Interviewer: The target is a DUF6879 domain-containing protein from Pseudonocardiaceae, with this sequence: MLEHLIGDAWSDALRDFQHSAWRWEAQGVYREPEEQEALRQFLAGDEPDLSFMRGWWATVETNVKAGKRYGRIRVLTEPLTDYLRFELSFTQHNIDAGEDIRVMTLDRARELDLPEQDFWLLDDELAAVMHFDENGFRYADAVTSPQDVERFREIRDRAWKDAVPFREYFASR

The starting design is an 80-residue minibinder: MAEVIELLEEFLAYLKREAEERGSVAAEYSYDQVLPYYKYVKREGATLEEVIFFFHHKLAEYVLGDEARRLVKEFLRRRS

Structure prediction before any mutation:
């Protein structure tokens, strides 16, 4: 049974987890409208105004100080899309806020038979499977059956074991 | 299109007043998200449905999300 996480249900799920949140970020381009002005600035060679991230960084800091954990894998195209270049330019801020961020190439993700669908795994008990369109995130399907969630945990473990910490990736260029 | 731009401008003014006059940190964070969205919408357009979606999905995701949700609902109530 899949429940749509949209509106209040979505924001509650992403805010109210108790222990851990792990994100599989599989797209080469996200089209979130609030990011587009900063992306435009970045591509023009200007200093992007990253104020749209302030709320997220504050949320991560607060939750990490409370003992919660964040993990994330960003799947990277080769060569990087313009969007990924932009996203990686401020990824260190996410790490400074407290996220454990790793990367892997799209080719490697495919070799490991990892999904192309984004999801959050919340408290190892809920997989929020995310759906996007040309205007960004739309809704998630909540997966909570123990059998189905176990498959998401196996994906997370397999991906996490192979992924390279962002700082090591960035240092190797 | 002109109607959506006016809605966003009114909301930004509302958030600024809540931040400045009531000291709302949630209004500060919401303003920081709405402003770049407004700039995008001015350039690219958006439907009313898309703007309402942004209000309800994006502004409530962070740690002050309950307060952000209240700000959105109060603003829309006053406007209607």
């Amino acid at each position: 049974m899949l429940e749509h996480l949209i509106g209040d249900a979505w924001s509650d799920a992403l805010r109210d987890f108790q222990h851990s949140a792990w994100r599989w970020e599989a797209q080469g381009v996200y089209r979130e409208p609030e990011e587009q002005e900063a992306l435009r600035q970045f591509l023009a060679g200007d200093e992007p105004d990253l104020s749209f991230m302030r709320g997220w960084w504050a949320t991560v800091e607060t939750n990490v100080k409370a003992g919660k954990r964040y993990g994330r894998i960003r799947v990277l195209t080769e060569p990087l899309t313009d969007y990924l270049r932009f996203e990686l330019s401020f990824t260190q801020h996410n790490i400074d806020a407290g996220e454990d961020i790793r990367v892997m190439t799209l080719d490697r993700a495919r070799e490991l038979d990892l999904p192309e669908q984004d999801f959050w795994l919340l408290d190892d008990e809920l997989a929020a499977v995310m759906h996007f369109d040309e205007n960004g995130f739309r809704y998630a399907d909540a997966v909570t059956s123990p059998q189905d969630v176990e498959r998401f945990r196996e994906i997370r473990d397999r991906a996490w074991k192979d992924a390279v910490p962002f700082r090591e990736y960035f240092a190797s260029r | 299109m002109a109607e959506v731009i006016e809605l966003l401008e009114e909301f930004l003014a509302y958030l600024k007043r809540e931040a400045e006059e009531r000291g709302s940190v949630a209004a500060e964070y919401s303003y920081d998200q709405v402003l770049p969205y407004y700039k995008y919408v001015k350039r690219e357009g958006a439907t009313l449905e898309e703007v309402i979606f942004f209000f309800h999905h994006k502004l409530a995701e962070y740690v002050l999300g309950d307060e952000a949700r209240r700000l959105v609902k109060e603003f829309l109530r006053r406007r209607s």

Where does it sit?

Designer: On a mostly helical surface, where the target's aromatic W10, F52 and F137 lie among charged residues such as D8, E34 and R54. Every structure and binding outcome here is predicted from modeled complexes, not measured.

Interviewer: Does H57L, in helix 3, make it a weaker binder?

Designer: Yes, far weaker in the prediction. Histidine rests against target I6 and G7 and hydrogen-bonds to the G7 backbone. Leucine, whose side chain cannot make that bond, lies against target W10 and F137 instead. Binder E28 also loses its salt bridge to target R54. The starting design remains our reference, the best so far.

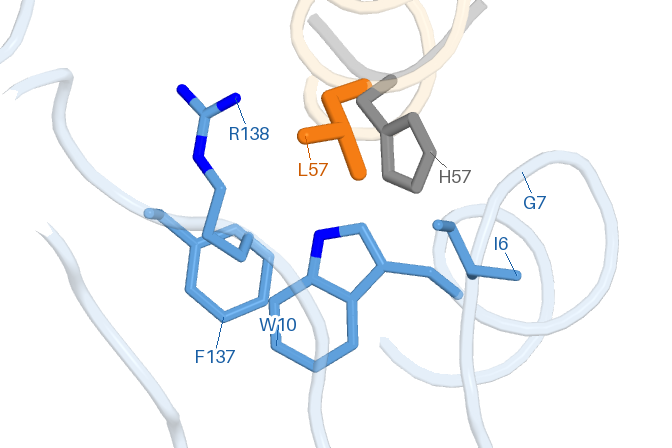
H57L, with the old side chain gray, the new one orange, and target residues including G7, W10 and F137 blue. Dashes in these pictures mark polar contacts in a single prediction; the description keeps to bonds found in a majority of the models.

Interviewer: Is binding diminished in the K39R+H57W variant?

Designer: Yes, predicted binding is diminished. In helix 2, lysine touches target E37, while arginine finds no lasting partner. Tryptophan reaches target W10 and F137 but gives up the G7 hydrogen bond. Either change could be responsible.

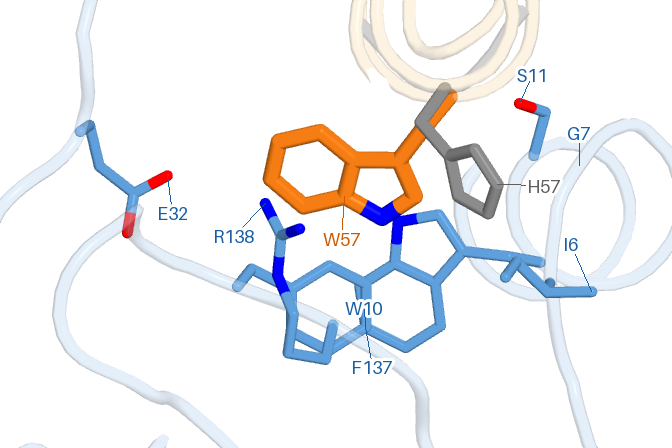
H57W beside target G7, W10, S11 and F137.

Interviewer: Which better describes P36E+K39A, both in helix 2: stronger than the reference, or weaker?

Designer: Far weaker, as modeled, with no reliable placement on the target. Proline grazes target E34, E37 and F52, so glutamate there may be repelled by the two acids, just as alanine removes a positive charge beside E37. That remains an inference.

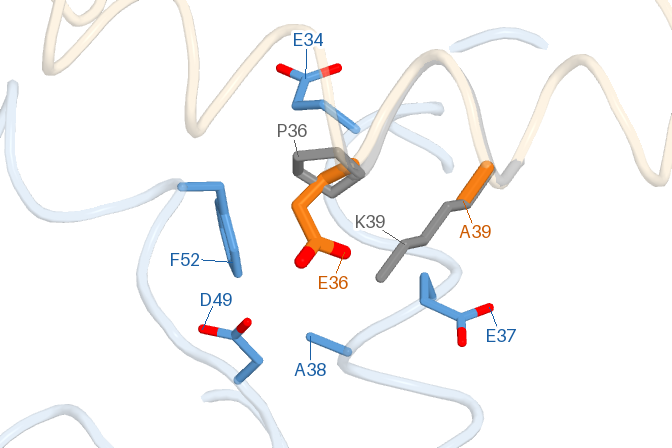
P36E+K39A with target E34, E37 and F52.

Interviewer: Does P36A+K73E weaken binding?

Designer: No, it is predicted to strengthen it, and this becomes the reference. Alanine settles against target F52 and generally suits a helix better than proline. In helix 4, K73E gives up a salt bridge to target D8. Alanine looks the likelier contributor, but this round cannot separate them.

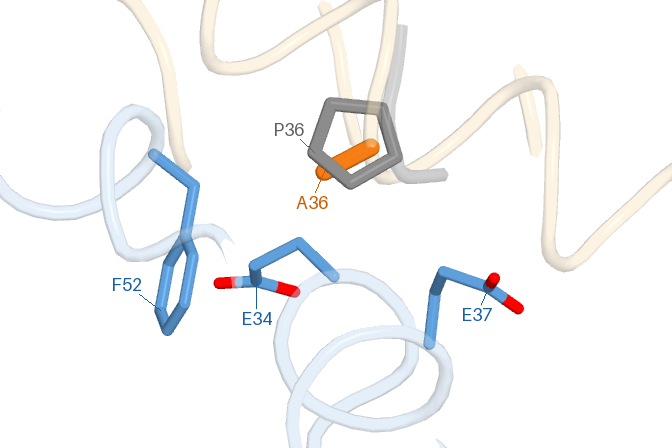
P36A near target E34, E37 and F52.

Interviewer: Is binding diminished when H57T is added?

Designer: No, computed binding is enhanced, and the change carries forward. In the current reference, histidine only brushes target W10 and S11. Threonine recovers the hydrogen bond to the target's G7 backbone while nestling against W10 and F137. Having both a hydroxyl and a methyl group probably lets it do both jobs.

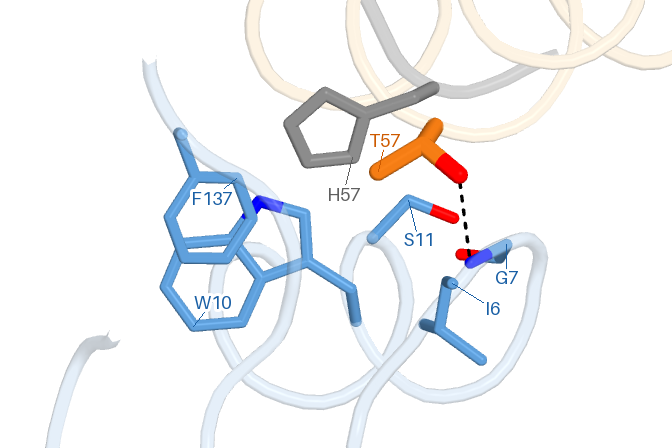
H57T among target G7, W10 and F137.

Interviewer: Is F53V+L64I a stronger or a weaker binder than that reference?

Designer: A far weaker one, by prediction. The helix 3 phenylalanine lies against target I6 and R138, and the shorter valine loses both. Loop position 64 has no consistent contact with either side chain. Lost reach at 53 is plausible, though neither change is tested alone.

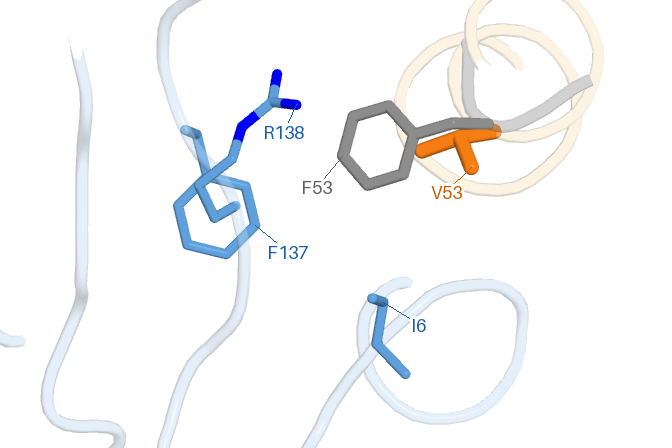
F53V with target I6, F137 and R138.

Interviewer: Does E61D, in helix 3, make a weaker binder?

Designer: No, predicted binding is about unchanged, so the reference stands. Glutamate hydrogen-bonds to target W10 and lies along W10 and L14, whereas the shorter aspartate hardly reaches the target. Those contacts apparently add little overall.

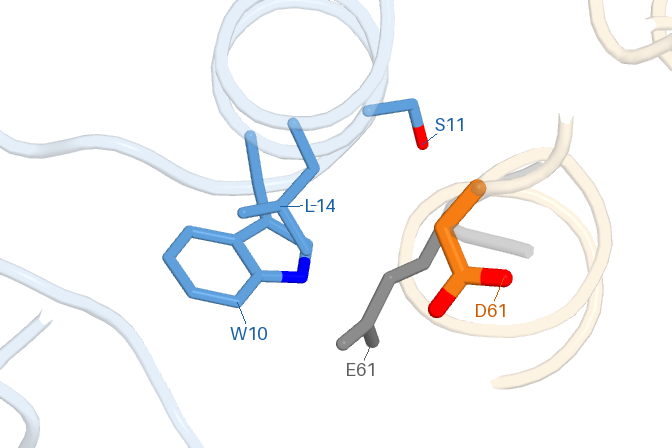
E61D beside target W10, S11 and L14.

Interviewer: Is binding diminished by R43A, in helix 2?

Designer: No, it is essentially undiminished in the model, and the change is not kept. Arginine forms a salt bridge with target E37 but also presses against the positive R40. Alanine removes both an attraction and a repulsion, which may cancel.

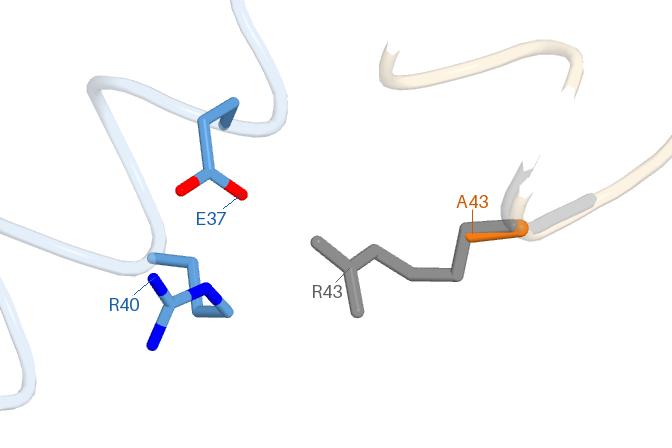
R43A with target E37 and R40.

Interviewer: Which describes E61R better, stronger or weaker?

Designer: Neither; it is expected to bind about equivalently, and glutamate stays. Arginine trades the contacts with target W10 and L14 for one with S11. Since even charge reversal is tolerated, this position seems permissive.

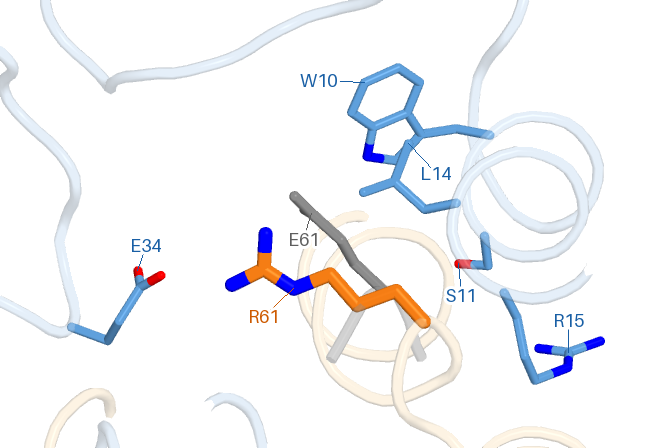
E61R near target W10, S11 and L14.

Interviewer: Does Y29L+D32G, in helix 2, weaken the binder?

Designer: Yes, the prediction is far weaker, and the bound arrangement is uncertain. In the reference, tyrosine covers target R54, G55 and A58, while aspartate touches target S51 and pairs with R54. Glycine cannot supply that salt bridge and may also loosen the helix.

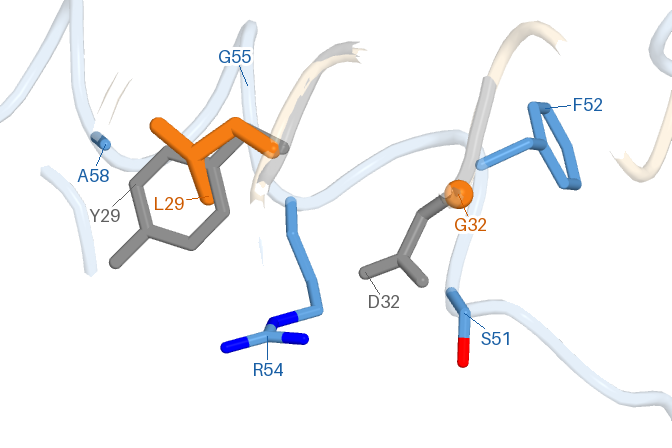
Y29L+D32G laid onto the earlier design's pose, with target S51, R54, G55 and A58.

Interviewer: Is binding diminished with Y29L alone?

Designer: Yes, modeled binding is diminished. Leucine keeps target R54 and G55 but loses A58, suggesting that the longer, flat ring covers this helix better. The pair's larger drop implies that D32G adds harm of its own, at least alongside leucine.

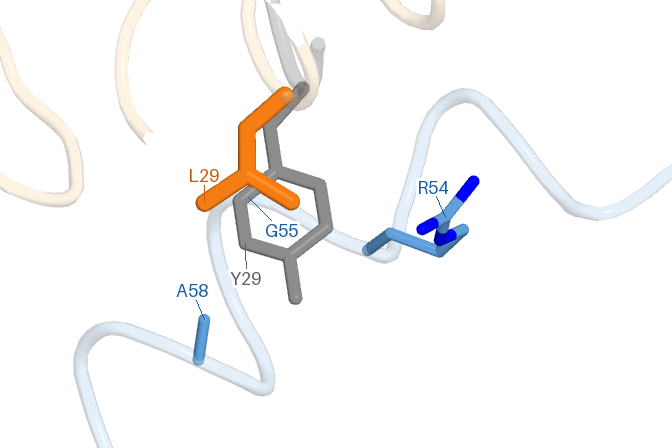
Y29L beside target R54, G55 and A58.

Interviewer: Is T57W stronger or weaker than the reference?

Designer: Weaker, as computed. Tryptophan touches target I6 and G7 but loses threonine's hydrogen bond and its contacts with W10 and F137. Binder A36 also comes away from target F52, and binder F53 from target I6, so the bulk may disturb the wider fit.

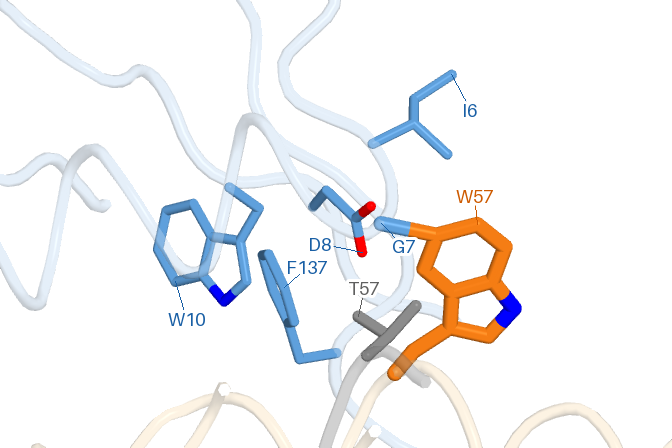
T57W among target I6, G7, W10 and F137.

Interviewer: Does the neighboring H56R make a weaker binder?

Designer: No, expected binding is about the same, and the reference holds. Both side chains merely skim target G7 and D8, and arginine gains no salt bridge to that acid.

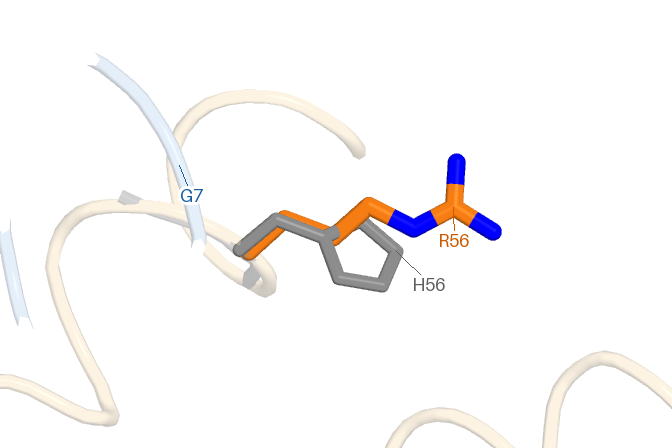
H56R near target G7.

Interviewer: Is binding diminished by Q33V, in helix 2?

Designer: No, it is predicted to be enhanced, making this the new reference. Glutamine scarcely meets target E34 and F52, while valine sits against the F52 ring, a natural partner for a nonpolar side chain. Binder Y62 also gains contact with both target residues, including a hydrogen bond to E34, so some benefit may be indirect.

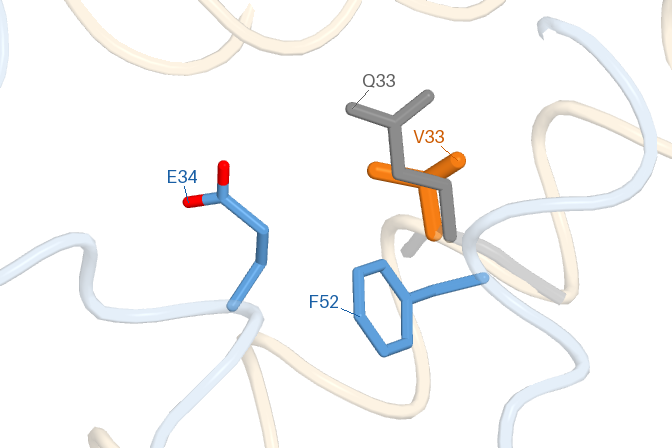
Q33V with target E34 and F52.

Interviewer: Which fits R69K, in helix 4: stronger or weaker?

Designer: Neither; modeled binding is roughly equivalent, and arginine stays. Lysine loses the salt bridge to target D8 and the hydrogen bond to S11, but still touches D8 and pairs with D12. A positive charge here may be enough.

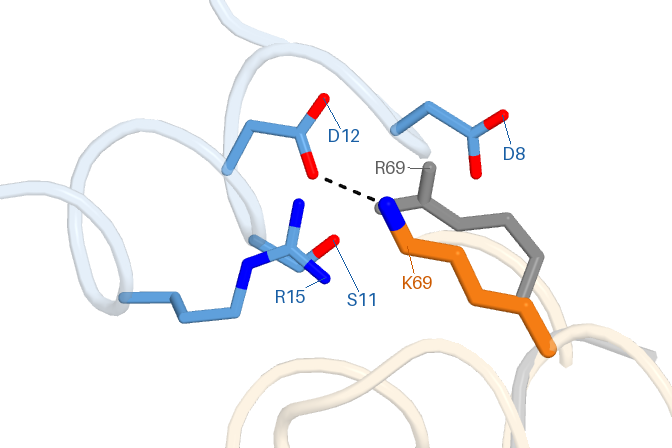
R69K beside target D8, S11, D12 and R15.

Interviewer: Does E50L, in helix 3, weaken binding?

Designer: No, the prediction is about unchanged, and leucine is not adopted. It rests on target N135, which glutamate only grazes, and binder F54 and T57 pick up target P33 and I6, respectively. The contacts don't explain why no gain follows.

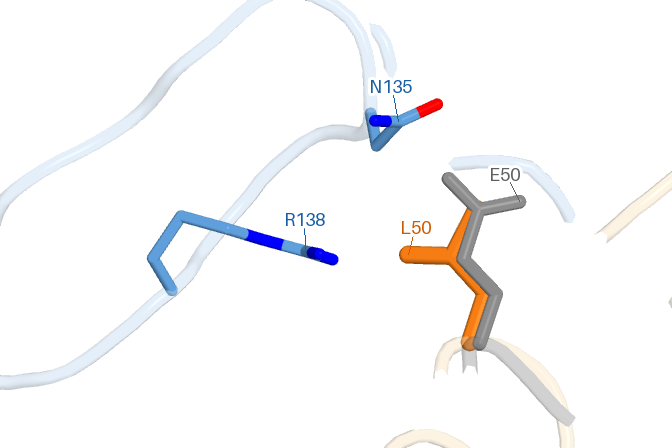
E50L near target N135 and R138.

Interviewer: Which design ranks best overall?

Designer: The one carrying Q33V+P36A+H57T+K73E, predicted to bind far better than the start: MAEVIELLEEFLAYLKREAEERGSVAAEYSYDVVLAYYKYVKREGATLEEVIFFFHTKLAEYVLGDEARRLVEEFLRRRS

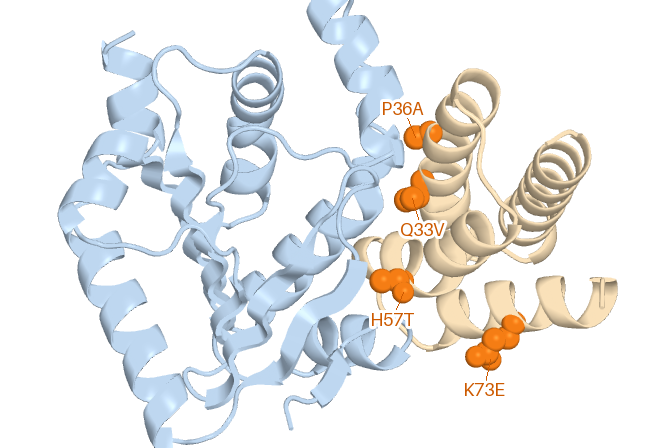
The final complex, with the target pale blue, the binder pale orange, and the side chains of Q33V+P36A+H57T+K73E as orange spheres.

Interviewer: So what does this target want from a binder?

Designer: The predictions favor compact nonpolar side chains facing target F52: valine at 33 and probably alanine at 36, whose effect is never separated from K73E. At 57 they favor threonine, which bonds to the target's G7 backbone while fitting against W10 and F137.

They also support keeping tyrosine at 29 over target R54 and A58, and probably aspartate at 32 for R54 and phenylalanine at 53 for I6 and R138. Binder K58 and Y62 engage target E34, though neither is varied. Either arginine or lysine serves at 69, and positions 43, 50, 56 and 61 tolerate the changes tried.

The predictions argue against leucine or tryptophan at 57 and leucine at 29. Less certainly, because the evidence comes from paired changes, they disfavor glycine at 32, valine at 53, and glutamate at 36 beside the target's acidic E34 and E37.